Q: The target is FAD assembly factor SdhE from Alphaproteobacteria: MYIINNIGFFMKNEFQNKLIYRSWHRGTKELDLILGNFIENNISSMKEEEIKLYEELLASEDPEIYNWIVKLENSPNKSLDILIKKIRSYLQSNNIDVLN

The starting antibody Fv, numbered sequentially along each chain: VH: QVQLVQSGAEVKKPGASVKVSCKASGYTLTREFIQWVRQAPGQGLEWMGEIFTGRGIAEYTENFKDRVTMTRDTSTSTVYMELSSLRSEDTAVYYCARLSKKSGTPSYYAVWGQGTLVTVSS VL: DIQMTQSPSSLSASVGDRVTITCGASENIRNYLNWYQQKPGKAPKLLIYGASNLADGVPSRFSGSGSGTDFTLTISSLQPEDFATYYCQNSYGETHTFGQGTKVEIK

Predicted complex (target, then binder):
Amino acid sequence: MYIINNIGFFMKNEFQNKLIYRSWHRGTKELDLILGNFIENNISSMKEEEIKLYEELLASEDPEIYNWIVKLENSPNKSLDILIKKIRSYLQSNNIDVLN
Amino acid sequence: QVQLVQSGAEVKKPGASVKVSCKASGYTLTREFIQWVRQAPGQGLEWMGEIFTGRGIAEYTENFKDRVTMTRDTSTSTVYMELSSLRSEDTAVYYCARLSKKSGTPSYYAVWGQGTLVTVSS
Amino acid sequence: DIQMTQSPSSLSASVGDRVTITCGASENIRNYLNWYQQKPGKAPKLLIYGASNLADGVPSRFSGSGSGTDFTLTISSLQPEDFATYYCQNSYGETHTFGQGTKVEIK
């Protein structure tokens, strides 16, 4: 990750920073804590296809995201379900309380 | 308890820049979204953008993205909005506001700065 | 962008009247709708958040209703101190748009 090229490096940094911003900027406090904590601590180790899936997750509506992650409902596709399971595992392993 | 205190009124000429400060008192700006909203005389509220103080990341509306810069200084609990290439139609009161949430509810702006009048005149 | 359209732009009413102000969103924003009151020379003050929740310290004569695209602010019995301009605000997504405002004048 040190140098791909200057343009590629700046675009990745800006893109990742925007994902972090969007993750902390949800419609509810619970989703801020879920998504913000997840991405802050995992984005540096995620592969590009996982980051793209994460962007797709963020494009979904807050109640849907909440239902998938917290209410354990299935999302619309299996690739997204894999990412959601990763998020759930992170929350459990780090004892992140989404209830207040 | 949380207050946002803004810098004082400014008079500027067209083409200049202005930098308005918004200081939080009674709280540290660690992971806050500070909004900037302006209001021209006799007009409504216009959202300009926001800054996330945790990473210093700002988002701007299309109308302002080429002229506005928002920054923060976490050591002084202060955010700044700088508007460049001023025009007479930029004459307005500029407000900062803190994004607030309660569990299970959408976000809202409960804490506002007192406003900063910026007058742009020849 | 989500457009927020308020109606009416202004109104005049007598003390004790029931006043309603409407706000329409160009897209479904669920209950992500706030109402603010602004008096001349002052910053906006939060009245209602999440379409229907009364903010702390706001008199109970204020109420909000609606979801999706159509929202209403109601003042059940207008008081002299309610002379102000009222704004709805979309808080759905990353861009927070305001309605153009409704000026309420007391006769």

A: Nothing here is measured; all structures and effects on binding are computed.

Q: The first round pairs H:p.Phe33His in CDR-H1 with H:p.Phe52Leu in CDR-H2. Beneficial, detrimental or neutral?

A: Beneficial, by prediction, so this becomes the template, our running best. Writing target residues without a chain prefix, H:Phe33 lies against Tyr21, Trp24 and His25, while histidine keeps only Trp24. H:Leu52 retains the phenylalanine's contacts with Tyr21 and Trp24. Smaller side chains may fit this aromatic patch better, though neither mutation can be credited alone.

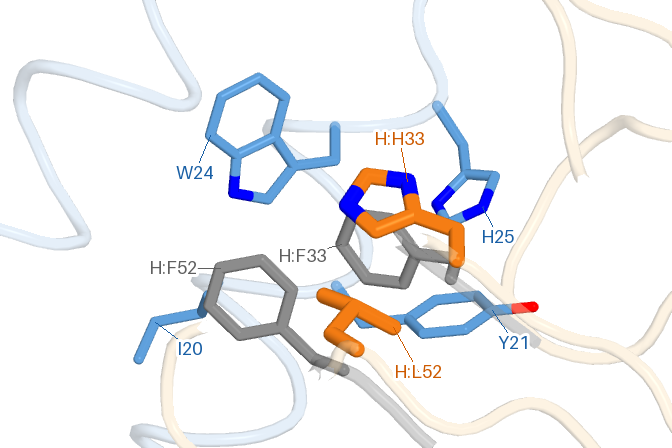
H:p.Phe33His and H:p.Phe52Leu by Tyr21, Trp24 and His25, with old side chains gray, new ones orange and target residues blue. In every panel, a dashed line is a polar contact in that particular model; the text follows the consensus of the predictions, so the two can differ.

Q: With H:p.Pro106Leu in CDR-H3, does the antibody hold on any differently?

A: Yes, its predicted hold is far weaker. Proline rests against the target's loop at Gly27, and the leucine variant has no reliable pose. The rigid ring may help shape CDR-H3.

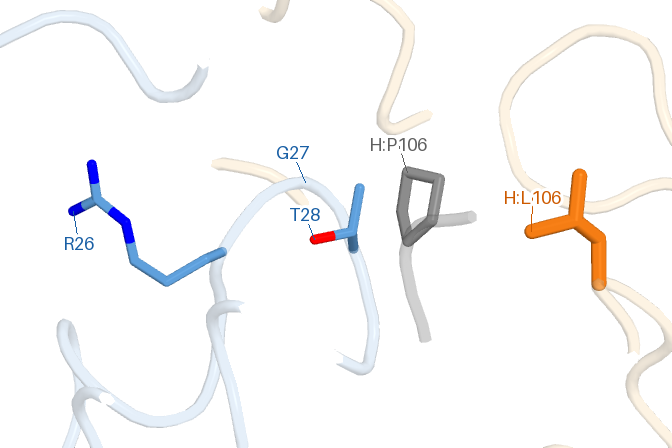
H:p.Pro106Leu overlaid on the template's pose near Gly27.

Q: Would H:p.Arg31Asn in CDR-H1 be preferred over the template?

A: No, the template is predicted to bind better. Arginine lies along Trp24 and hydrogen-bonds to Asn37. Asparagine only grazes Trp24 and is probably too short to do either job.

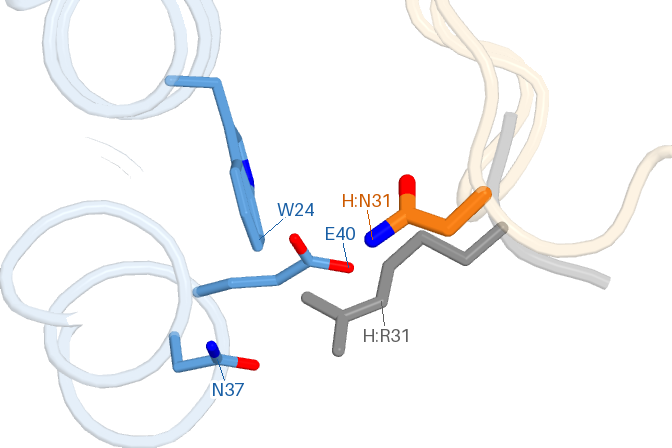
H:p.Arg31Asn with Trp24, Asn37 and Glu40.

Q: How would you label H:p.Arg55Tyr in CDR-H2?

A: Strongly detrimental, as modelled. Arginine contacts Ile20 and Glu40 and hydrogen-bonds to the Glu40 backbone. Tyrosine yields no dependable pose; a stiff, neutral ring may suit this acidic spot poorly.

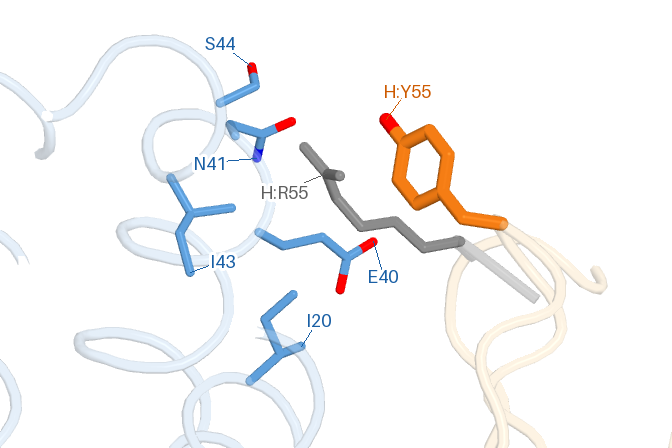
H:p.Arg55Tyr overlaid on the template's pose near Ile20 and Glu40.

Q: Does H:p.Gly54Pro, next door, alter the grip?

A: Yes, the computed grip is much weaker, and the complex is uncertain. Glycine only brushes Glu40, so lost contacts explain little. Proline may forbid a backbone shape the loop needs.

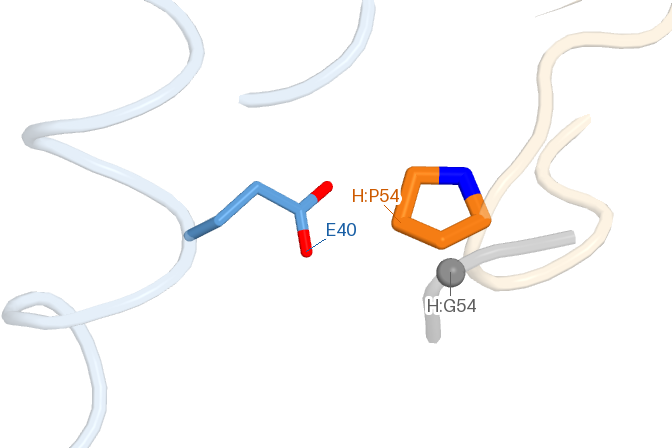
H:p.Gly54Pro beside Glu40.

Q: Is H:p.Ile57Asn, also in CDR-H2, preferable to the template?

A: No, the template is expected to bind far better. Isoleucine nestles against Asn17 and Ile20 on a target helix, whereas the asparagine variant cannot be placed confidently. A polar amide probably covers Ile20 poorly.

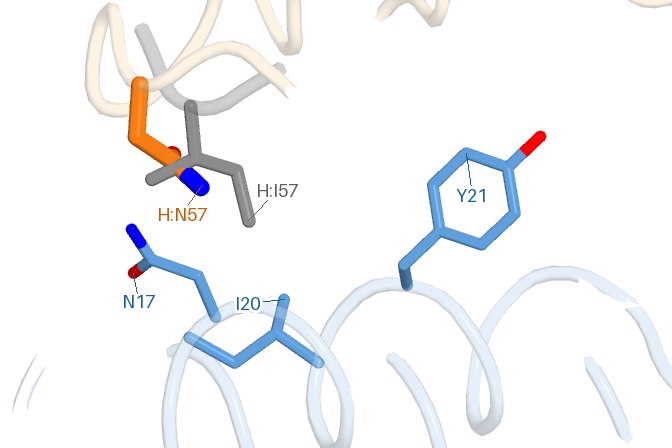
H:p.Ile57Asn overlaid on the template's pose near Asn17 and Ile20.

Q: Which label fits H:p.Pro106Ser?

A: Detrimental in the prediction, though less so than leucine. Proline's contact with Gly27 again gives way to an uncertain pose. Since a small replacement also loses, bulk is unlikely to be the whole explanation.

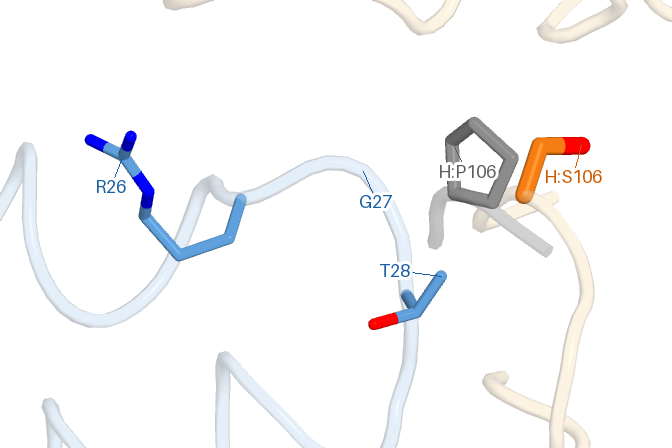
H:p.Pro106Ser near Arg26, Gly27 and Thr28.

Q: Do L:p.Arg30Thr in CDR-L1 and L:p.Glu94Tyr in CDR-L3 together change the hold?

A: Yes, the modelled hold drops sharply, with no trustworthy pose. In the template, L:Arg30 forms a salt bridge with Glu61, and L:Glu94 forms one with Lys18 while touching Arg22. Both charges disappear, so either loss could be responsible.

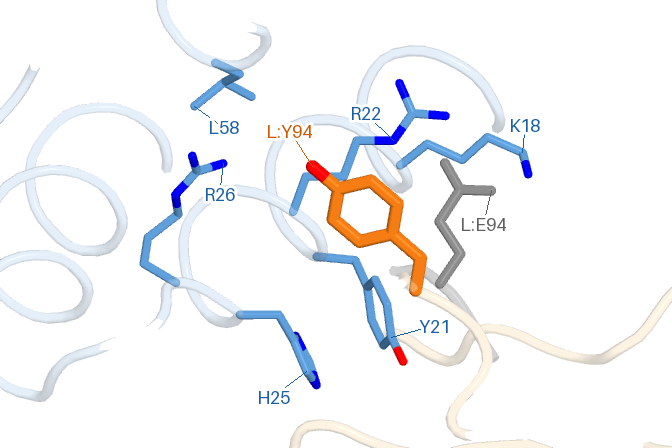
L:p.Glu94Tyr near Lys18, Tyr21 and Arg22.

Q: Would H:p.Glu50Arg, at the base of CDR-H2, engage the target better?

A: No, the predictions greatly favor the template. Glutamate hydrogen-bonds to Tyr21 and His25, and the arginine variant has no convincing pose. A longer side chain of opposite charge probably cannot replace those bonds.

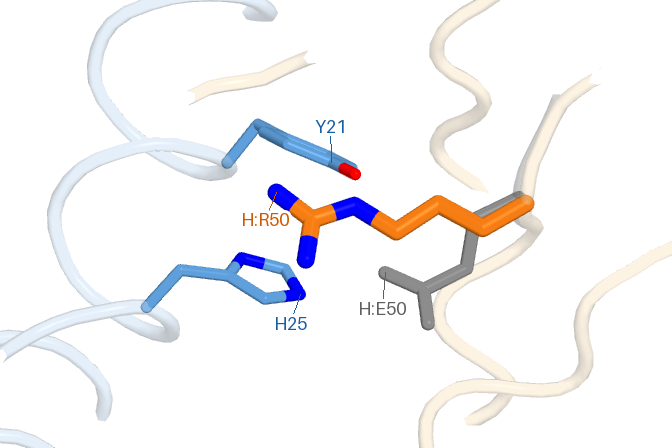
H:p.Glu50Arg overlaid on the template's pose by Tyr21 and His25.

Q: Is L:p.Glu94Asp beneficial, detrimental or neutral?

A: Predicted beneficial, and it joins the template. Glutamate forms a salt bridge with Lys18 but merely touches Arg22. Aspartate bridges to both and keeps the backbone hydrogen bond to Tyr21. The shorter acid seems better placed between the positive charges, even though H:Glu50 loses its bond to Tyr21.

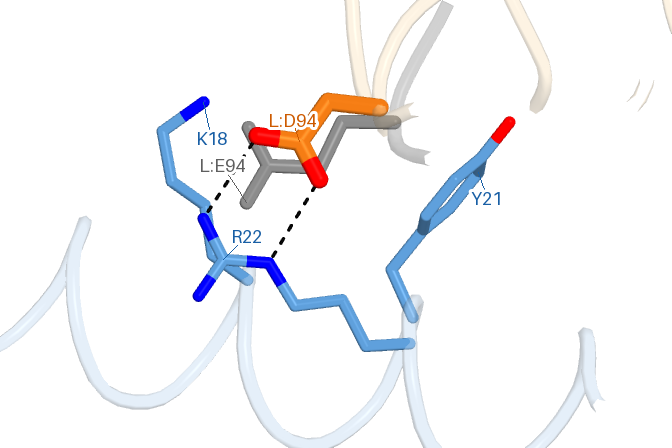
L:p.Glu94Asp with Lys18, Tyr21 and Arg22.

Q: If we swap in H:p.Leu52Tyr, does the hold change?

A: Yes, it is predicted to weaken greatly. Leucine sits against Tyr21 and Trp24. Tyrosine hydrogen-bonds to Trp24 and Glu40 but leaves Tyr21, and contacts from H:Pro106 and L:Tyr32 to Gly27 are lost. The larger ring may unsettle the fit more than its new bonds repay.

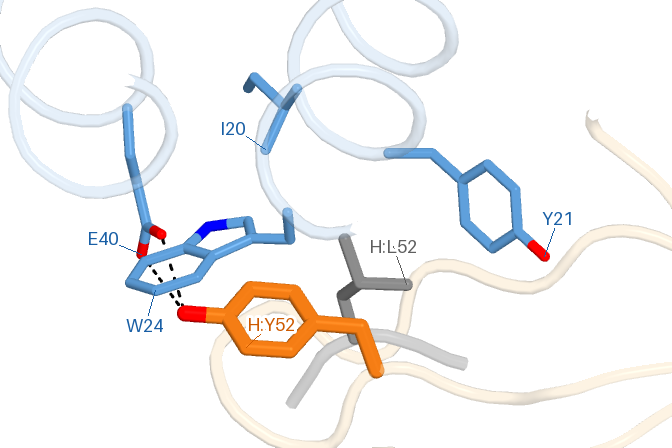
H:p.Leu52Tyr among Tyr21, Trp24 and Glu40.

Q: Would L:p.Tyr32Arg in CDR-L1 be preferred?

A: Yes, it is predicted to bind better and is carried forward. Tyrosine hydrogen-bonds to Asp62 and the Gly27 backbone. Arginine bonds instead to the backbone of His25 and Arg26, still lying against Arg26 and Gly27. Its hydrogen-bond donors plausibly suit the carbonyls exposed where the helix ends.

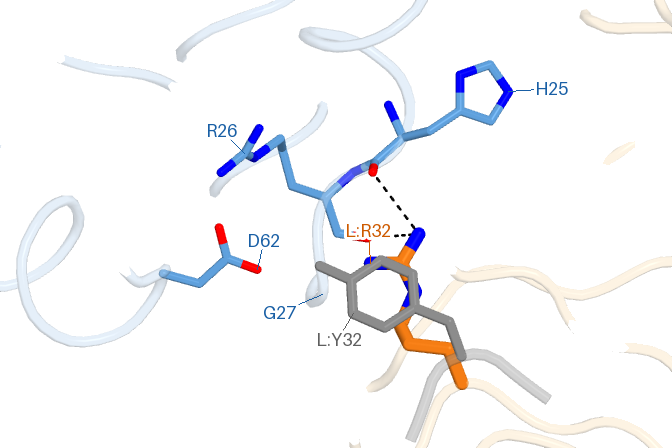
L:p.Tyr32Arg beside His25, Arg26, Gly27 and Asp62.

Q: What label goes to H:p.Pro106Leu combined with L:p.Asn53Arg in CDR-L2?

A: Heavily detrimental, by computation. Leucine scarcely reaches Gly27, and neighboring H:Thr105 loses its backbone bond to Lys29. Neither residue at L:53 makes steady target contact, so the earlier result makes leucine the likelier cause.

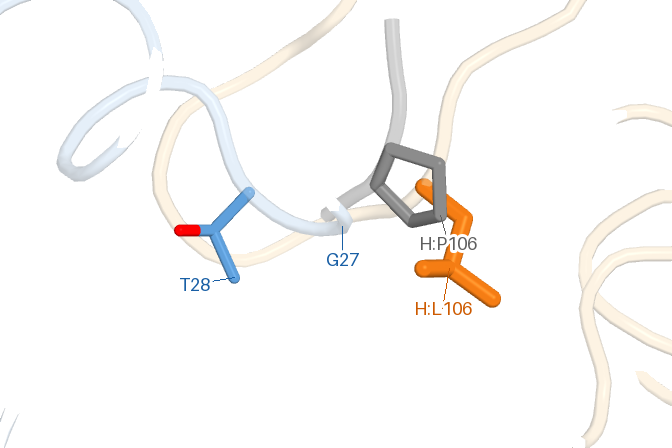
H:p.Pro106Leu near Gly27 and Thr28.

Q: Do H:p.Lys101Phe in CDR-H3 and L:p.Asn31Ser in CDR-L1 affect the grip?

A: Yes, the expected grip is far weaker. Lysine forms a salt bridge with Asp32 and hydrogen-bonds to the Trp24 backbone. Phenylalanine can do neither, and meets Thr28, Pro63 and Tyr66 in a different pose. L:31 has no steady contact either way, which points toward the lysine without isolating it.

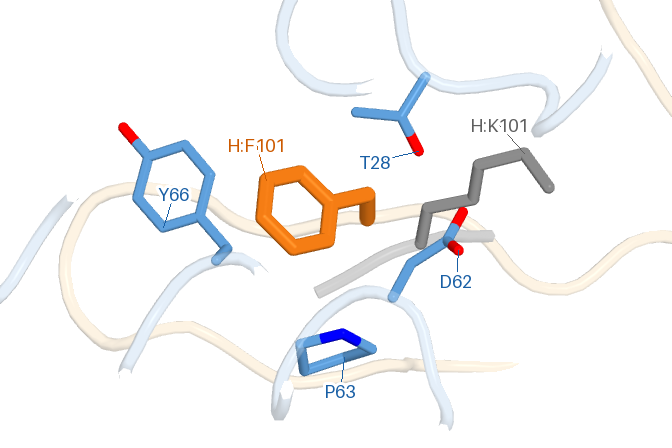
H:p.Lys101Phe near Thr28, Pro63 and Tyr66, with the template overlaid on the new pose.

Q: Is H:p.Leu99Lys in CDR-H3 favored over the template?

A: No, the template binds far better in the model. Leucine hardly meets His25, while the new lysine reaches Asp32 and the Trp24 backbone. However, H:Lys101 loses its own bond to that backbone, and H:Thr105 its bond to Lys29. The lysines may be competing for one site.

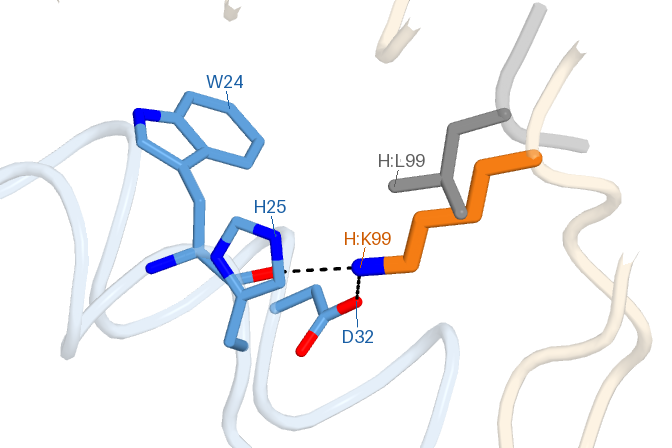
H:p.Leu99Lys with Trp24, His25 and Asp32.

Q: How does H:p.Pro106Leu rate alone on the current template?

A: Strongly detrimental, the prediction says. Leucine keeps the Gly27 contact and adds a backbone hydrogen bond there, but H:Lys101 loses its bond to Trp24, and H:Arg31 its bond to Asn37. This again suggests that proline supports the surrounding fit.

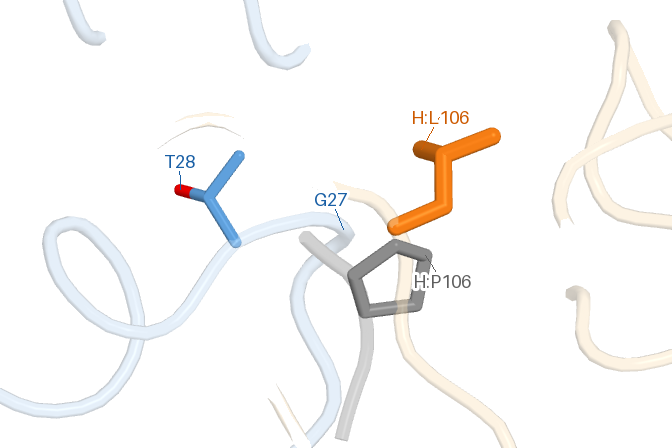
H:p.Pro106Leu beside Gly27 and Thr28.

Q: Does pairing H:p.Gly54Asn with H:p.Lys101Phe change the hold?

A: Yes, the computed hold is much poorer. Asparagine gains a hydrogen bond to Glu40, where glycine has no steady contact. Phenylalanine stays against Lys29 and Asp32 but forfeits the salt bridge and the Trp24 backbone bond. Either mutation could contribute.

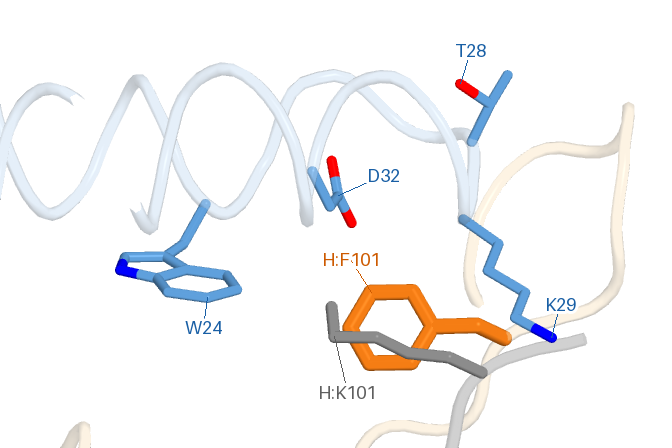
H:p.Lys101Phe among Trp24, Lys29 and Asp32.

Q: Would H:p.Arg55Phe with L:p.His96Phe in CDR-L3 be preferred?

A: No, the template is predicted to bind far better, and the variant's pose is unresolved. Phenylalanine cannot supply arginine's side-chain bond to the Glu40 backbone, while L:His96 only skims Tyr21 and His25. The loss echoes tyrosine at H:55, though the light-chain mutation may share the blame.

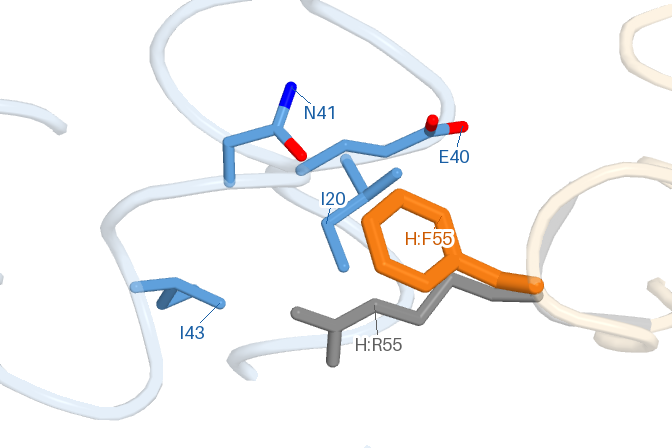
H:p.Arg55Phe overlaid on the template's pose near Ile20 and Glu40.

Q: Which design is best overall?

A: The one carrying H:p.Phe33His, H:p.Phe52Leu, L:p.Glu94Asp and L:p.Tyr32Arg. It is predicted to bind far better than the start, with moderate confidence in the interface.

Its sequence is: VH: QVQLVQSGAEVKKPGASVKVSCKASGYTLTREHIQWVRQAPGQGLEWMGEILTGRGIAEYTENFKDRVTMTRDTSTSTVYMELSSLRSEDTAVYYCARLSKKSGTPSYYAVWGQGTLVTVSS VL: DIQMTQSPSSLSASVGDRVTITCGASENIRNRLNWYQQKPGKAPKLLIYGASNLADGVPSRFSGSGSGTDFTLTISSLQPEDFATYYCQNSYGDTHTFGQGTKVEIK

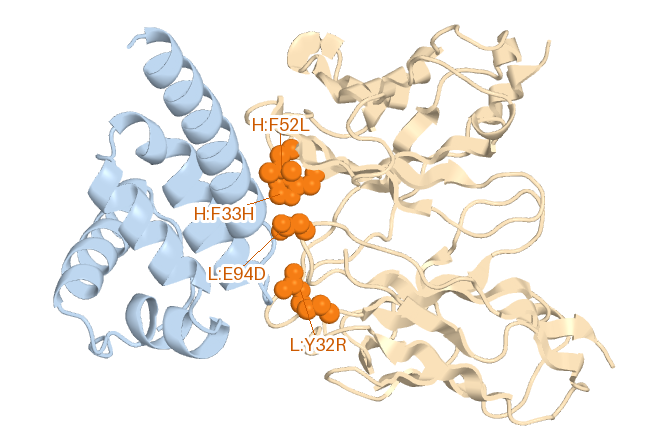
The whole final complex, with the target pale blue, the antibody pale orange and side chains that differ from the start as orange spheres.

Q: What does this target want from a binder?

A: The predictions favor modest side chains over the target's Tyr21 and Trp24, namely H:His33 with H:Leu52, and hydrophobic H:Ile57 against Ile20. Around these they favor well-placed charges: a short acid at L:94 for Lys18 and Arg22, glutamate at H:50 for His25, and arginines at H:31 and H:55 toward Trp24, Asn37 and Glu40. Along the target's loop, they favor L:Arg32 bonding to the backbone and H:Pro106 against Gly27. H:Lys101 at Asp32 and L:Arg30 at Glu61 also look worth keeping, although each is changed only in combination.

They disfavor aromatic rings at H:55 and probably H:101, tyrosine at H:52, proline at H:54, charge reversal at H:50 and an extra lysine at H:99. Several variants gain hydrogen bonds yet fare far worse in prediction, so judge each new bond alongside the contacts it displaces.